Designing a minibinder against a Barwin domain protein from Xylariales

The target is a Barwin domain-containing protein from Xylariales, with the sequence: MFSLTKIVAAVGLVATSAVAFTGDLTHYDAGLGACGWTNTASDMIVALAIAQYGTDANPNNAAVCGKQIAINYNGKTVVAEVVDKCWGCASGDIDVSNAVFSQLTDLGVGRVQVTWDFI

The starting binder has 64 residues: MKTKKEVKKKIKTLSAKELREFMKEEFGFYSSHGPGDGDDEIEIEDAELFLQDAEAYIDQYMPQ

Predicted structure:
Amino acid sequence: MFSLTKIVAAVGLVATSAVAFTGDLTHYDAGLGACGWTNTASDMIVALAIAQYGTDANPNNAAVCGKQIAINYNGKTVVAEVVDKCWGCASGDIDVSNAVFSQLTDLGVGRVQVTWDFI
Amino acid sequence: MKTKKEVKKKIKTLSAKELREFMKEEFGFYSSHGPGDGDDEIEIEDAELFLQDAEAYIDQYMPQ
């Protein structure tokens, strides 16, 4: 008799990430990062502004280290792992490896506005 | 060949800009600078945090 298990709740949970960050996307030379790991330009990685990274006395201890973000640009979505903090970023800006940036747009563009959020 | 103590003493004399270059050259430590230009250089509060980060890396990555 019961015939309509509403799947609306499943759609609703997708929308719960509605408050995304908006900021500039740039790219940087990867190396030894604030999380204490060494990365390369081919890794899918991101550096966060201090406002999102935090100010722990040992930067390796930041709770965001190893978390993933989804970055949206022009209908494209790319996932990156937090490995570093960005000292020149305003709150909401992100600085990514060449691998991440080049999947979204041409490296030569240098800077574009994106939205992103933790996943 | 520098000791950890000598390096820590030296870095306290550097501007934030000089410290960034020193850490990059000596350790390959690259703290992302993002989209800012020279006008948005690290402020005094951020310079203290940056020095703190550099000291933590020196403690972690220098043997003595």

The site is built mostly from target loops, spanning Tyr28 to Gly36, Thr55 to Asn58 and Asp84 to Cys89, with nearby residues such as Thr26, Ile50, Pro59, Asn60, Asp95 and Arg111. All structures and binding outcomes here are computed rather than measured. Every edit is made in the binder, and each variant is compared with the baseline, the best design so far. The first baseline is the starting binder, which has no reliable placement on the target.

1. The variant with Gly28Lys, Leu49Gln, Phe50Trp and Asp53Pro is predicted to bind more weakly than the baseline. Position 28 lies in the binder's loop and the others in its third helix, where proline could disrupt backbone hydrogen bonding. Neither design docks convincingly, so contacts cannot explain the difference.

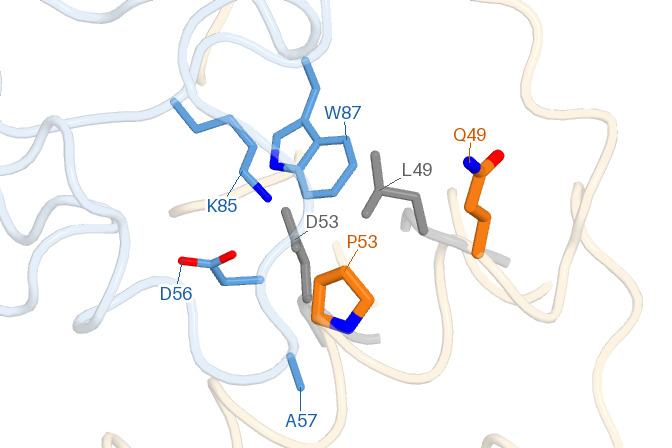
Leu49Gln and Asp53Pro near target Lys85 and Trp87, with the old binder laid onto the new pose; old side chains are gray, new ones orange and target residues blue. In every panel, a dashed line is a polar contact in that particular model; the description keeps to bonds found in a majority of the models.

2. Tyr30Asn, Leu49His, Asp53Ile and Tyr61Ala together give a predicted loss of affinity. They remove aromatic rings from the loop and third helix, and exchange polar and nonpolar character at 49 and 53. The placement remains uncertain, and the edits are dropped.

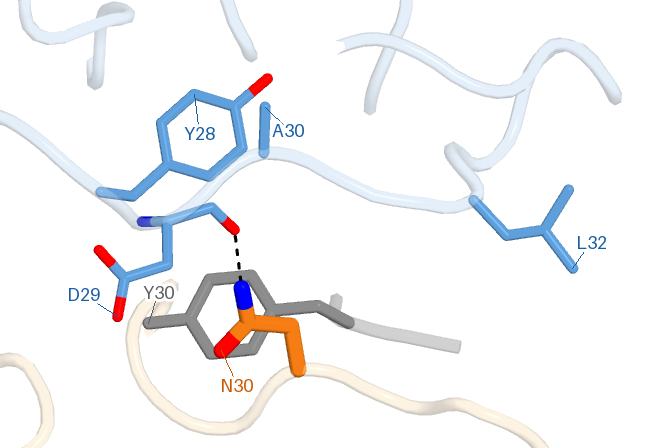
Tyr30Asn beside target Tyr28, Asp29, Ala30 and Leu32.

3. Against the baseline, the variant with Gly28Phe, Ser31Gln, Leu49Met and Asp53Val is probably the weaker binder. The loop gains bulk and the helix loses a charge, but no dependable interface emerges to show which matters. The starting design stays.

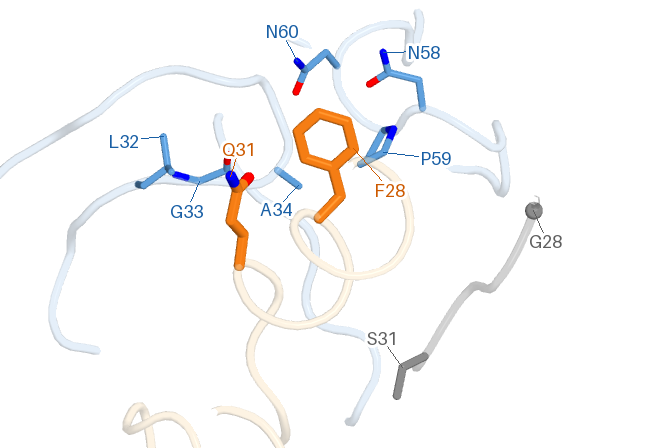
Ser31Gln and Gly28Phe near target Leu32, Gly33 and Pro59, with the old binder laid onto the new pose.

4. With Leu49Lys and Phe50His, affinity is estimated to be lower than the baseline's. Adjacent hydrophobic helix residues become polar, which may remove useful packing surface, although there are still no trustworthy contacts to check. Neither edit is kept.

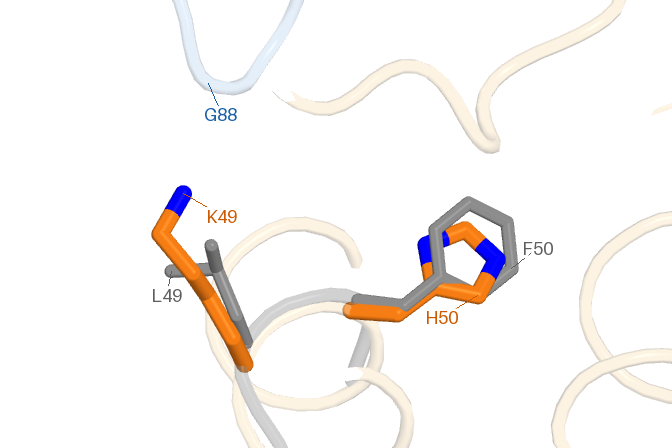
Leu49Lys and Phe50His near target Gly88, with the old binder laid onto the new pose.

5. Tyr30Gln with Gly34Pro brings a predicted improvement, and the binder now takes a well-defined position. Gln30 packs against target Ala30 and Gly31 and forms a main-chain hydrogen bond with target Leu32. Pro34 rests on target Thr26, Cys86, Gly88 and Cys89. Replacing flexible glycine with proline may hold the loop in a suitable shape, though the two edits cannot be credited separately. This variant becomes the baseline.

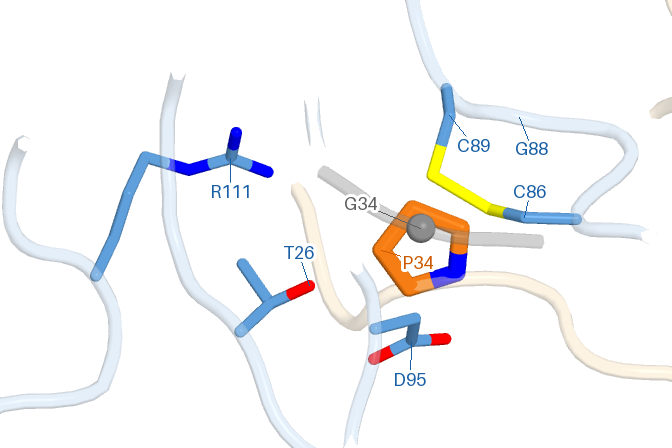
Gly34Pro among target Thr26, Cys86, Gly88 and Cys89.

6. The Asp46Glu and Tyr57Leu variant is expected to be a weaker binder than the baseline. In the third helix, Asp46 lies against target Ile50 and Trp87, while Tyr57 packs on target Ala34 and Pro59 and hydrogen bonds to the backbone of Gly33 and Ala34. Leucine has no hydroxyl for those bonds, which may be why the placement becomes uncertain. Both edits are discarded.

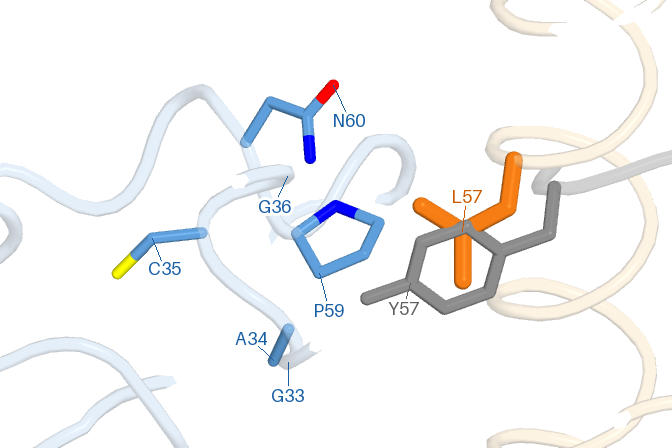
Tyr57Leu beside target Gly33, Ala34 and Pro59.

7. Phe29Gly, Ser31Ala, Pro34Ser and Leu49Ala lead to a large predicted loss. In the baseline, Phe29 covers target Leu32 and Gly33, Ser31 grazes the site, Pro34 sits by target Cys86 and Gly88, and Leu49 meets target Ile50, Thr55 and Trp87. Stripping away so much nonpolar surface while loosening the loop plausibly accounts for the failure to dock reliably. The baseline stands.

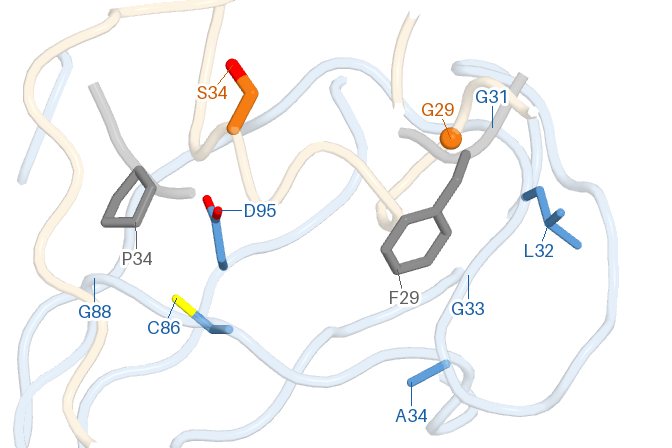
Pro34Ser and Phe29Gly near target Leu32, Gly33, Cys86 and Gly88, with the variant laid onto the earlier design's pose.

8. The variant with Pro34Arg, Leu49Val and Phe50Tyr is probably a weaker binder than the baseline. Arginine replaces a compact, well-packed ring with a long charged chain. Leu49 and Phe50 both press on target Trp87, and their replacements are respectively shorter and more polar. Any of these could explain why the binder no longer settles in place, and none is kept.

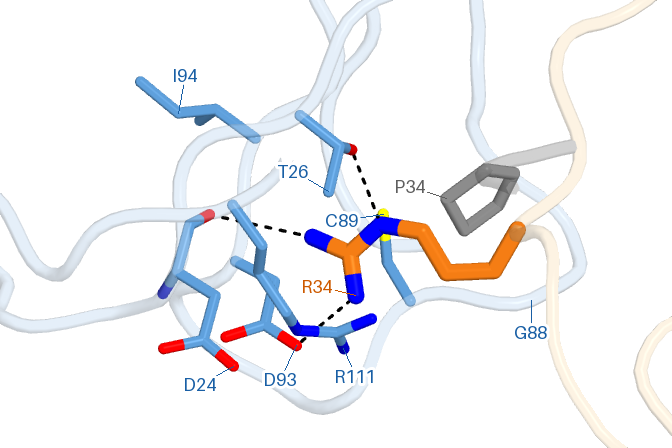
Pro34Arg near target Thr26, Gly88, Cys89 and Arg111.

9. With Ser31Pro and Asp37Lys, estimated affinity is close to the baseline's. Pro31 packs on target Trp87, which serine only brushed. Lys37 forms a salt bridge with target Asp24 where aspartate had no lasting contact, but it also lies against the like-charged target Arg111. Elsewhere, binder Ser32 gains packing on target Asp95, while binder Ile42 and Asp46 lose theirs on target Trp87 and Ile50, respectively. Gains and losses appear to cancel, and the baseline is unchanged.

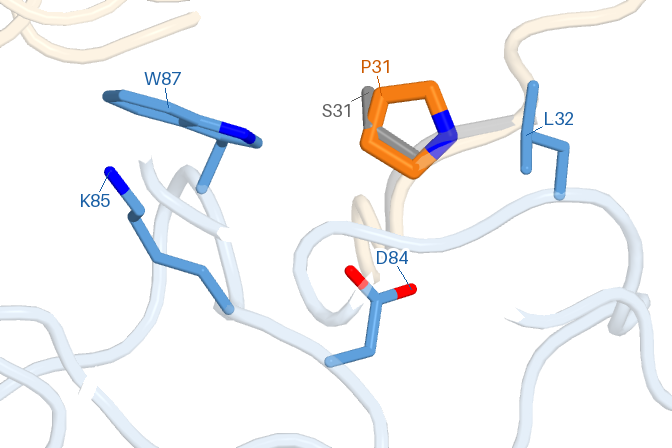
Ser31Pro beside target Leu32, Asp84 and Trp87.

10. Phe29Tyr, Gly36Asp and Gln52Arg yield a predicted improvement. Tyr29 preserves the ring's packing on target Leu32 and Gly33. Asp36 makes glancing contact with the oppositely charged target Arg111, although binder Pro35 loses a backbone hydrogen bond to that arginine and gains packing on target His27. Where Gln52 packed on target Ala57, Arg52 hydrogen bonds to the backbone of target Thr55 and Asp56, a job that suits its long reach and donor groups. All three edits are carried forward.

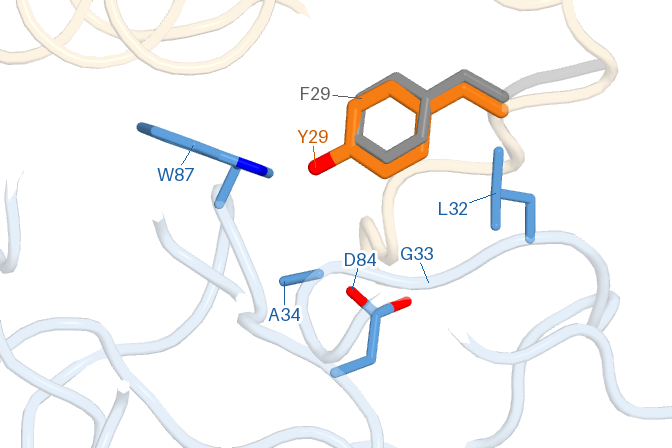
Phe29Tyr beside target Leu32, Gly33 and Trp87.

11. The Ser31Pro, Asp46Val and Ala56Phe variant is predicted to bind more strongly than the baseline. Ala56 scarcely reached the target, whereas Phe56 lies across target Asn58, Pro59 and Asn60. Val46 offers target Trp87 a nonpolar neighbor in place of a charge, and Pro31 touches the site only lightly. The loop also shifts: binder His33 gains a main-chain bond with target Gly88 and Pro35 packs on target Trp87, while Pro34 leaves target Thr26 and Cys86. Added nonpolar contact is a plausible source of the gain, and this is the new baseline.

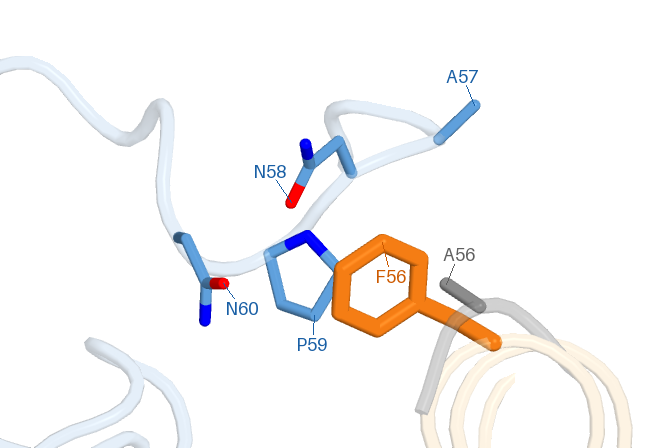
Ala56Phe against target Ala57, Asn58, Pro59 and Asn60.

12. Gly28Glu with Val46Ala gives a large predicted loss. Position 28 keeps its main-chain bond with target Leu32, but Ala46 hardly reaches target Trp87, on which valine packed. That small change explains the size of the loss poorly; glycine may also allow a loop shape that glutamate resists. The edits are dropped.

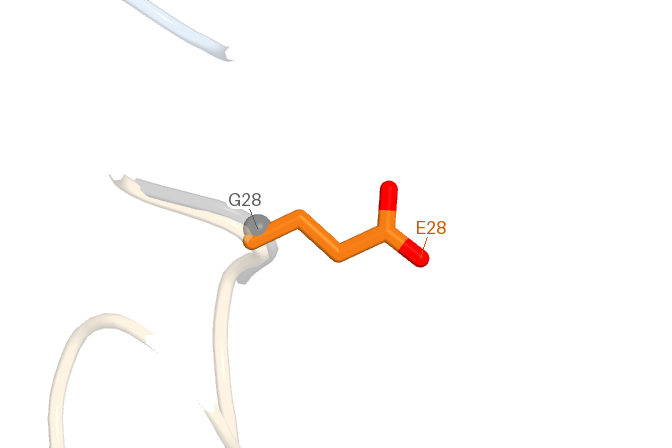
Gly28Glu, with no target residue close enough to be drawn.

13. Against the baseline, the Pro35Trp, Phe56Trp and Tyr57His variant is probably the weaker binder. Trp35 loses proline's packing on target Trp87. Trp56 adds a hydrogen bond to target Asn58 but gives up Asn60. His57 still meets target Leu32, yet loses tyrosine's packing on target Pro59 and its bonds to the Gly33 and Ala34 backbone, presumably because it is shorter. Binder His33 also parts from target Gly88. The baseline is retained.

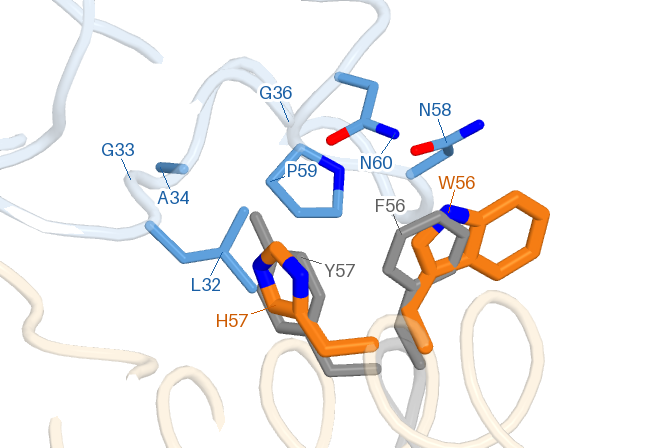
Tyr57His and Phe56Trp near target Leu32, Gly33, Ala34, Asn58 and Pro59.

14. With Pro35Ala, Leu49Glu, Tyr57Leu and Tyr61Phe, affinity is estimated to be far below the baseline's. Pro35 and Leu49 both pack on target Trp87, so the edits thin that packing and put a charge beside it. Tyr57 again loses its hydrogen-bonding hydroxyl, while position 61, which rests on target Leu32, keeps its ring. The variant has no reliable placement and is set aside.

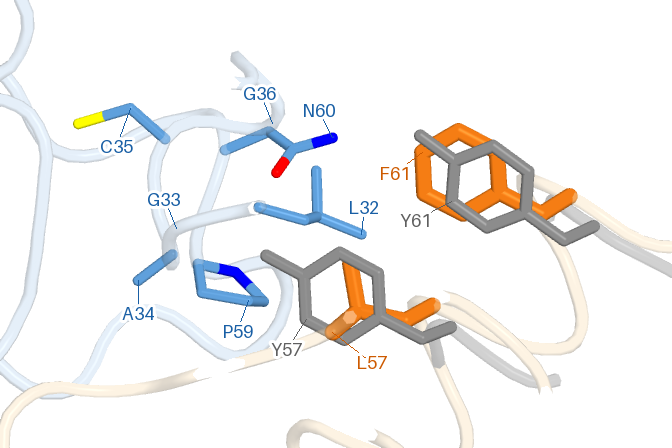
Tyr57Leu and Tyr61Phe near target Leu32, Gly33, Ala34 and Pro59.

15. Pro31Met with Leu49Tyr produces a steep predicted decline, and the binder no longer docks convincingly. Pro31 only skims target Tyr28, Leu32, Asp84 and Trp87, so its role may be to shape the loop. Leu49 fits against target Ile50 and Trp87, where tyrosine may be too bulky. Neither edit is kept.

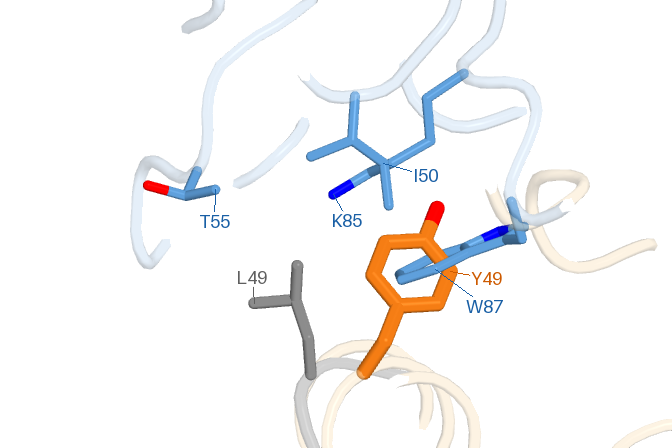
Leu49Tyr near target Ile50 and Trp87, with the variant laid onto the earlier design's pose.

16. The Phe22Tyr and Tyr61Gln variant is expected to be a stronger binder than the baseline. Position 22, in the second helix, makes no lasting target contact with either ring, and Gln61 touches target Leu32 less than tyrosine did. The contacts do not explain the gain. Both edits pass into the baseline.

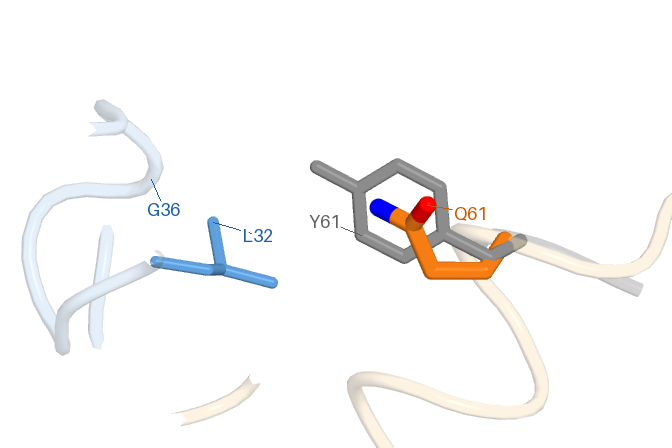
Tyr61Gln near target Leu32 and Gly36.

17. Gln30Asn, Phe50Leu and Gln61Leu give a large predicted loss. Asn30 keeps its bonds to the backbone of target Asp29 and Leu32, but loses the bond to target Ala30 and the packing on Ala30 and Gly31. Leu50 still meets target Trp87, and position 61 remains marginal. Binder His33 and Pro35 lose contacts around target Cys86 to Gly88 as Pro34 gains some. The shorter side chain at 30 may let the loop slip, although it is not tested alone. The baseline stays.

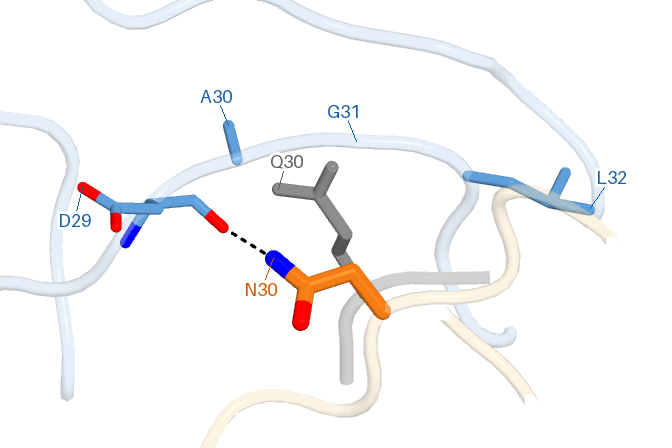
Gln30Asn beside target Asp29, Ala30, Gly31 and Leu32.

18. The variant with Lys9Glu, His33Tyr, Asp37Lys and Ala47Phe is probably a stronger binder than the baseline. Tyr33 packs on target Trp87 and Gly88 and bonds through its backbone to target Asp95, giving up histidine's hydrogen bonds to target Thr26 and Gly88. Binder Pro34 now packs on target Thr26, Cys86 and Gly88, while binder Pro35, Tyr57 and Gln60 lose some contacts. Positions 9 and 47 make no lasting target contact before or after, and Lys37 brings a like charge near target Arg111. The reseated loop is therefore the likeliest explanation, and all four edits are kept.

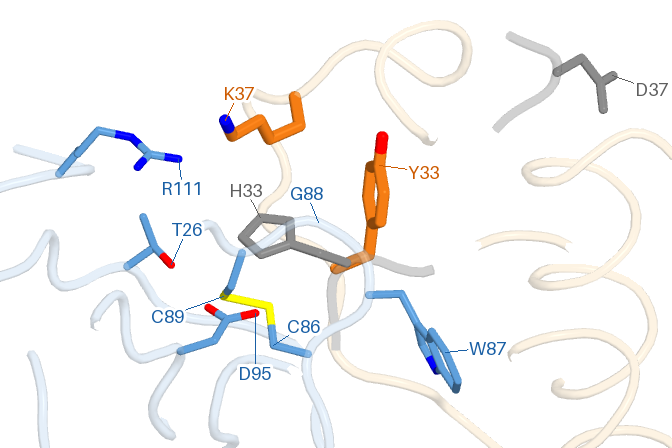
His33Tyr and Asp37Lys near target Thr26, Trp87, Gly88, Asp95 and Arg111.

Variant 18 is the best design overall, with a confidently modelled interface and far better predicted binding than the start. Its sequence is: MKTKKEVKEKIKTLSAKELREYMKEEFGYQPSYPPDKGDDEIEIEVFELFLRDAEFYIDQQMPQ

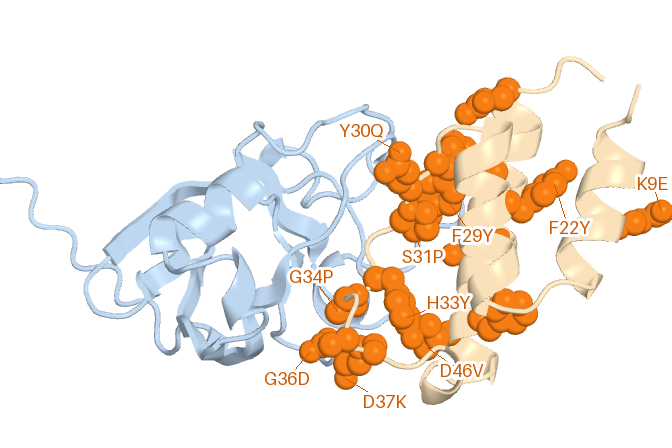
The final complex, with the target pale blue, the binder pale orange and side chains that differ from the start shown as orange spheres.

The predictions favor a binder that surrounds target Trp87 from both a loop and a helix. The loop supplies Pro31 and Tyr33, with a hydrogen bond from Tyr29, and the helix supplies nonpolar Val46, Leu49 and Phe50. Leu49 is replaced only in variants predicted to be weaker, though always alongside other edits.

In the loop, the favored residues are glycine at 28 and glutamine at 30, which bond to the backbone of target Leu32, and proline at 34, against target Thr26, Cys86 and Gly88. Small, polar Ser32 hydrogen bonds with target Asp84, Trp87 and Asp95, and acidic Asp36 pairs with target Arg111. Along the helix, the models favor Arg52 to reach the target backbone at Thr55 and Asp56, Asp53 to pair with target Lys85, an aromatic ring at 56 over target Pro59, and tyrosine at 57 to bond with the target backbone at Gly33, Ala34 and Gly36.

The changes to avoid, as far as combined edits can show, are shortening Gln30, replacing either Pro31 or Pro34, removing the reach and hydroxyl of Tyr57, and shrinking or adding charge to the nonpolar side chains around target Trp87.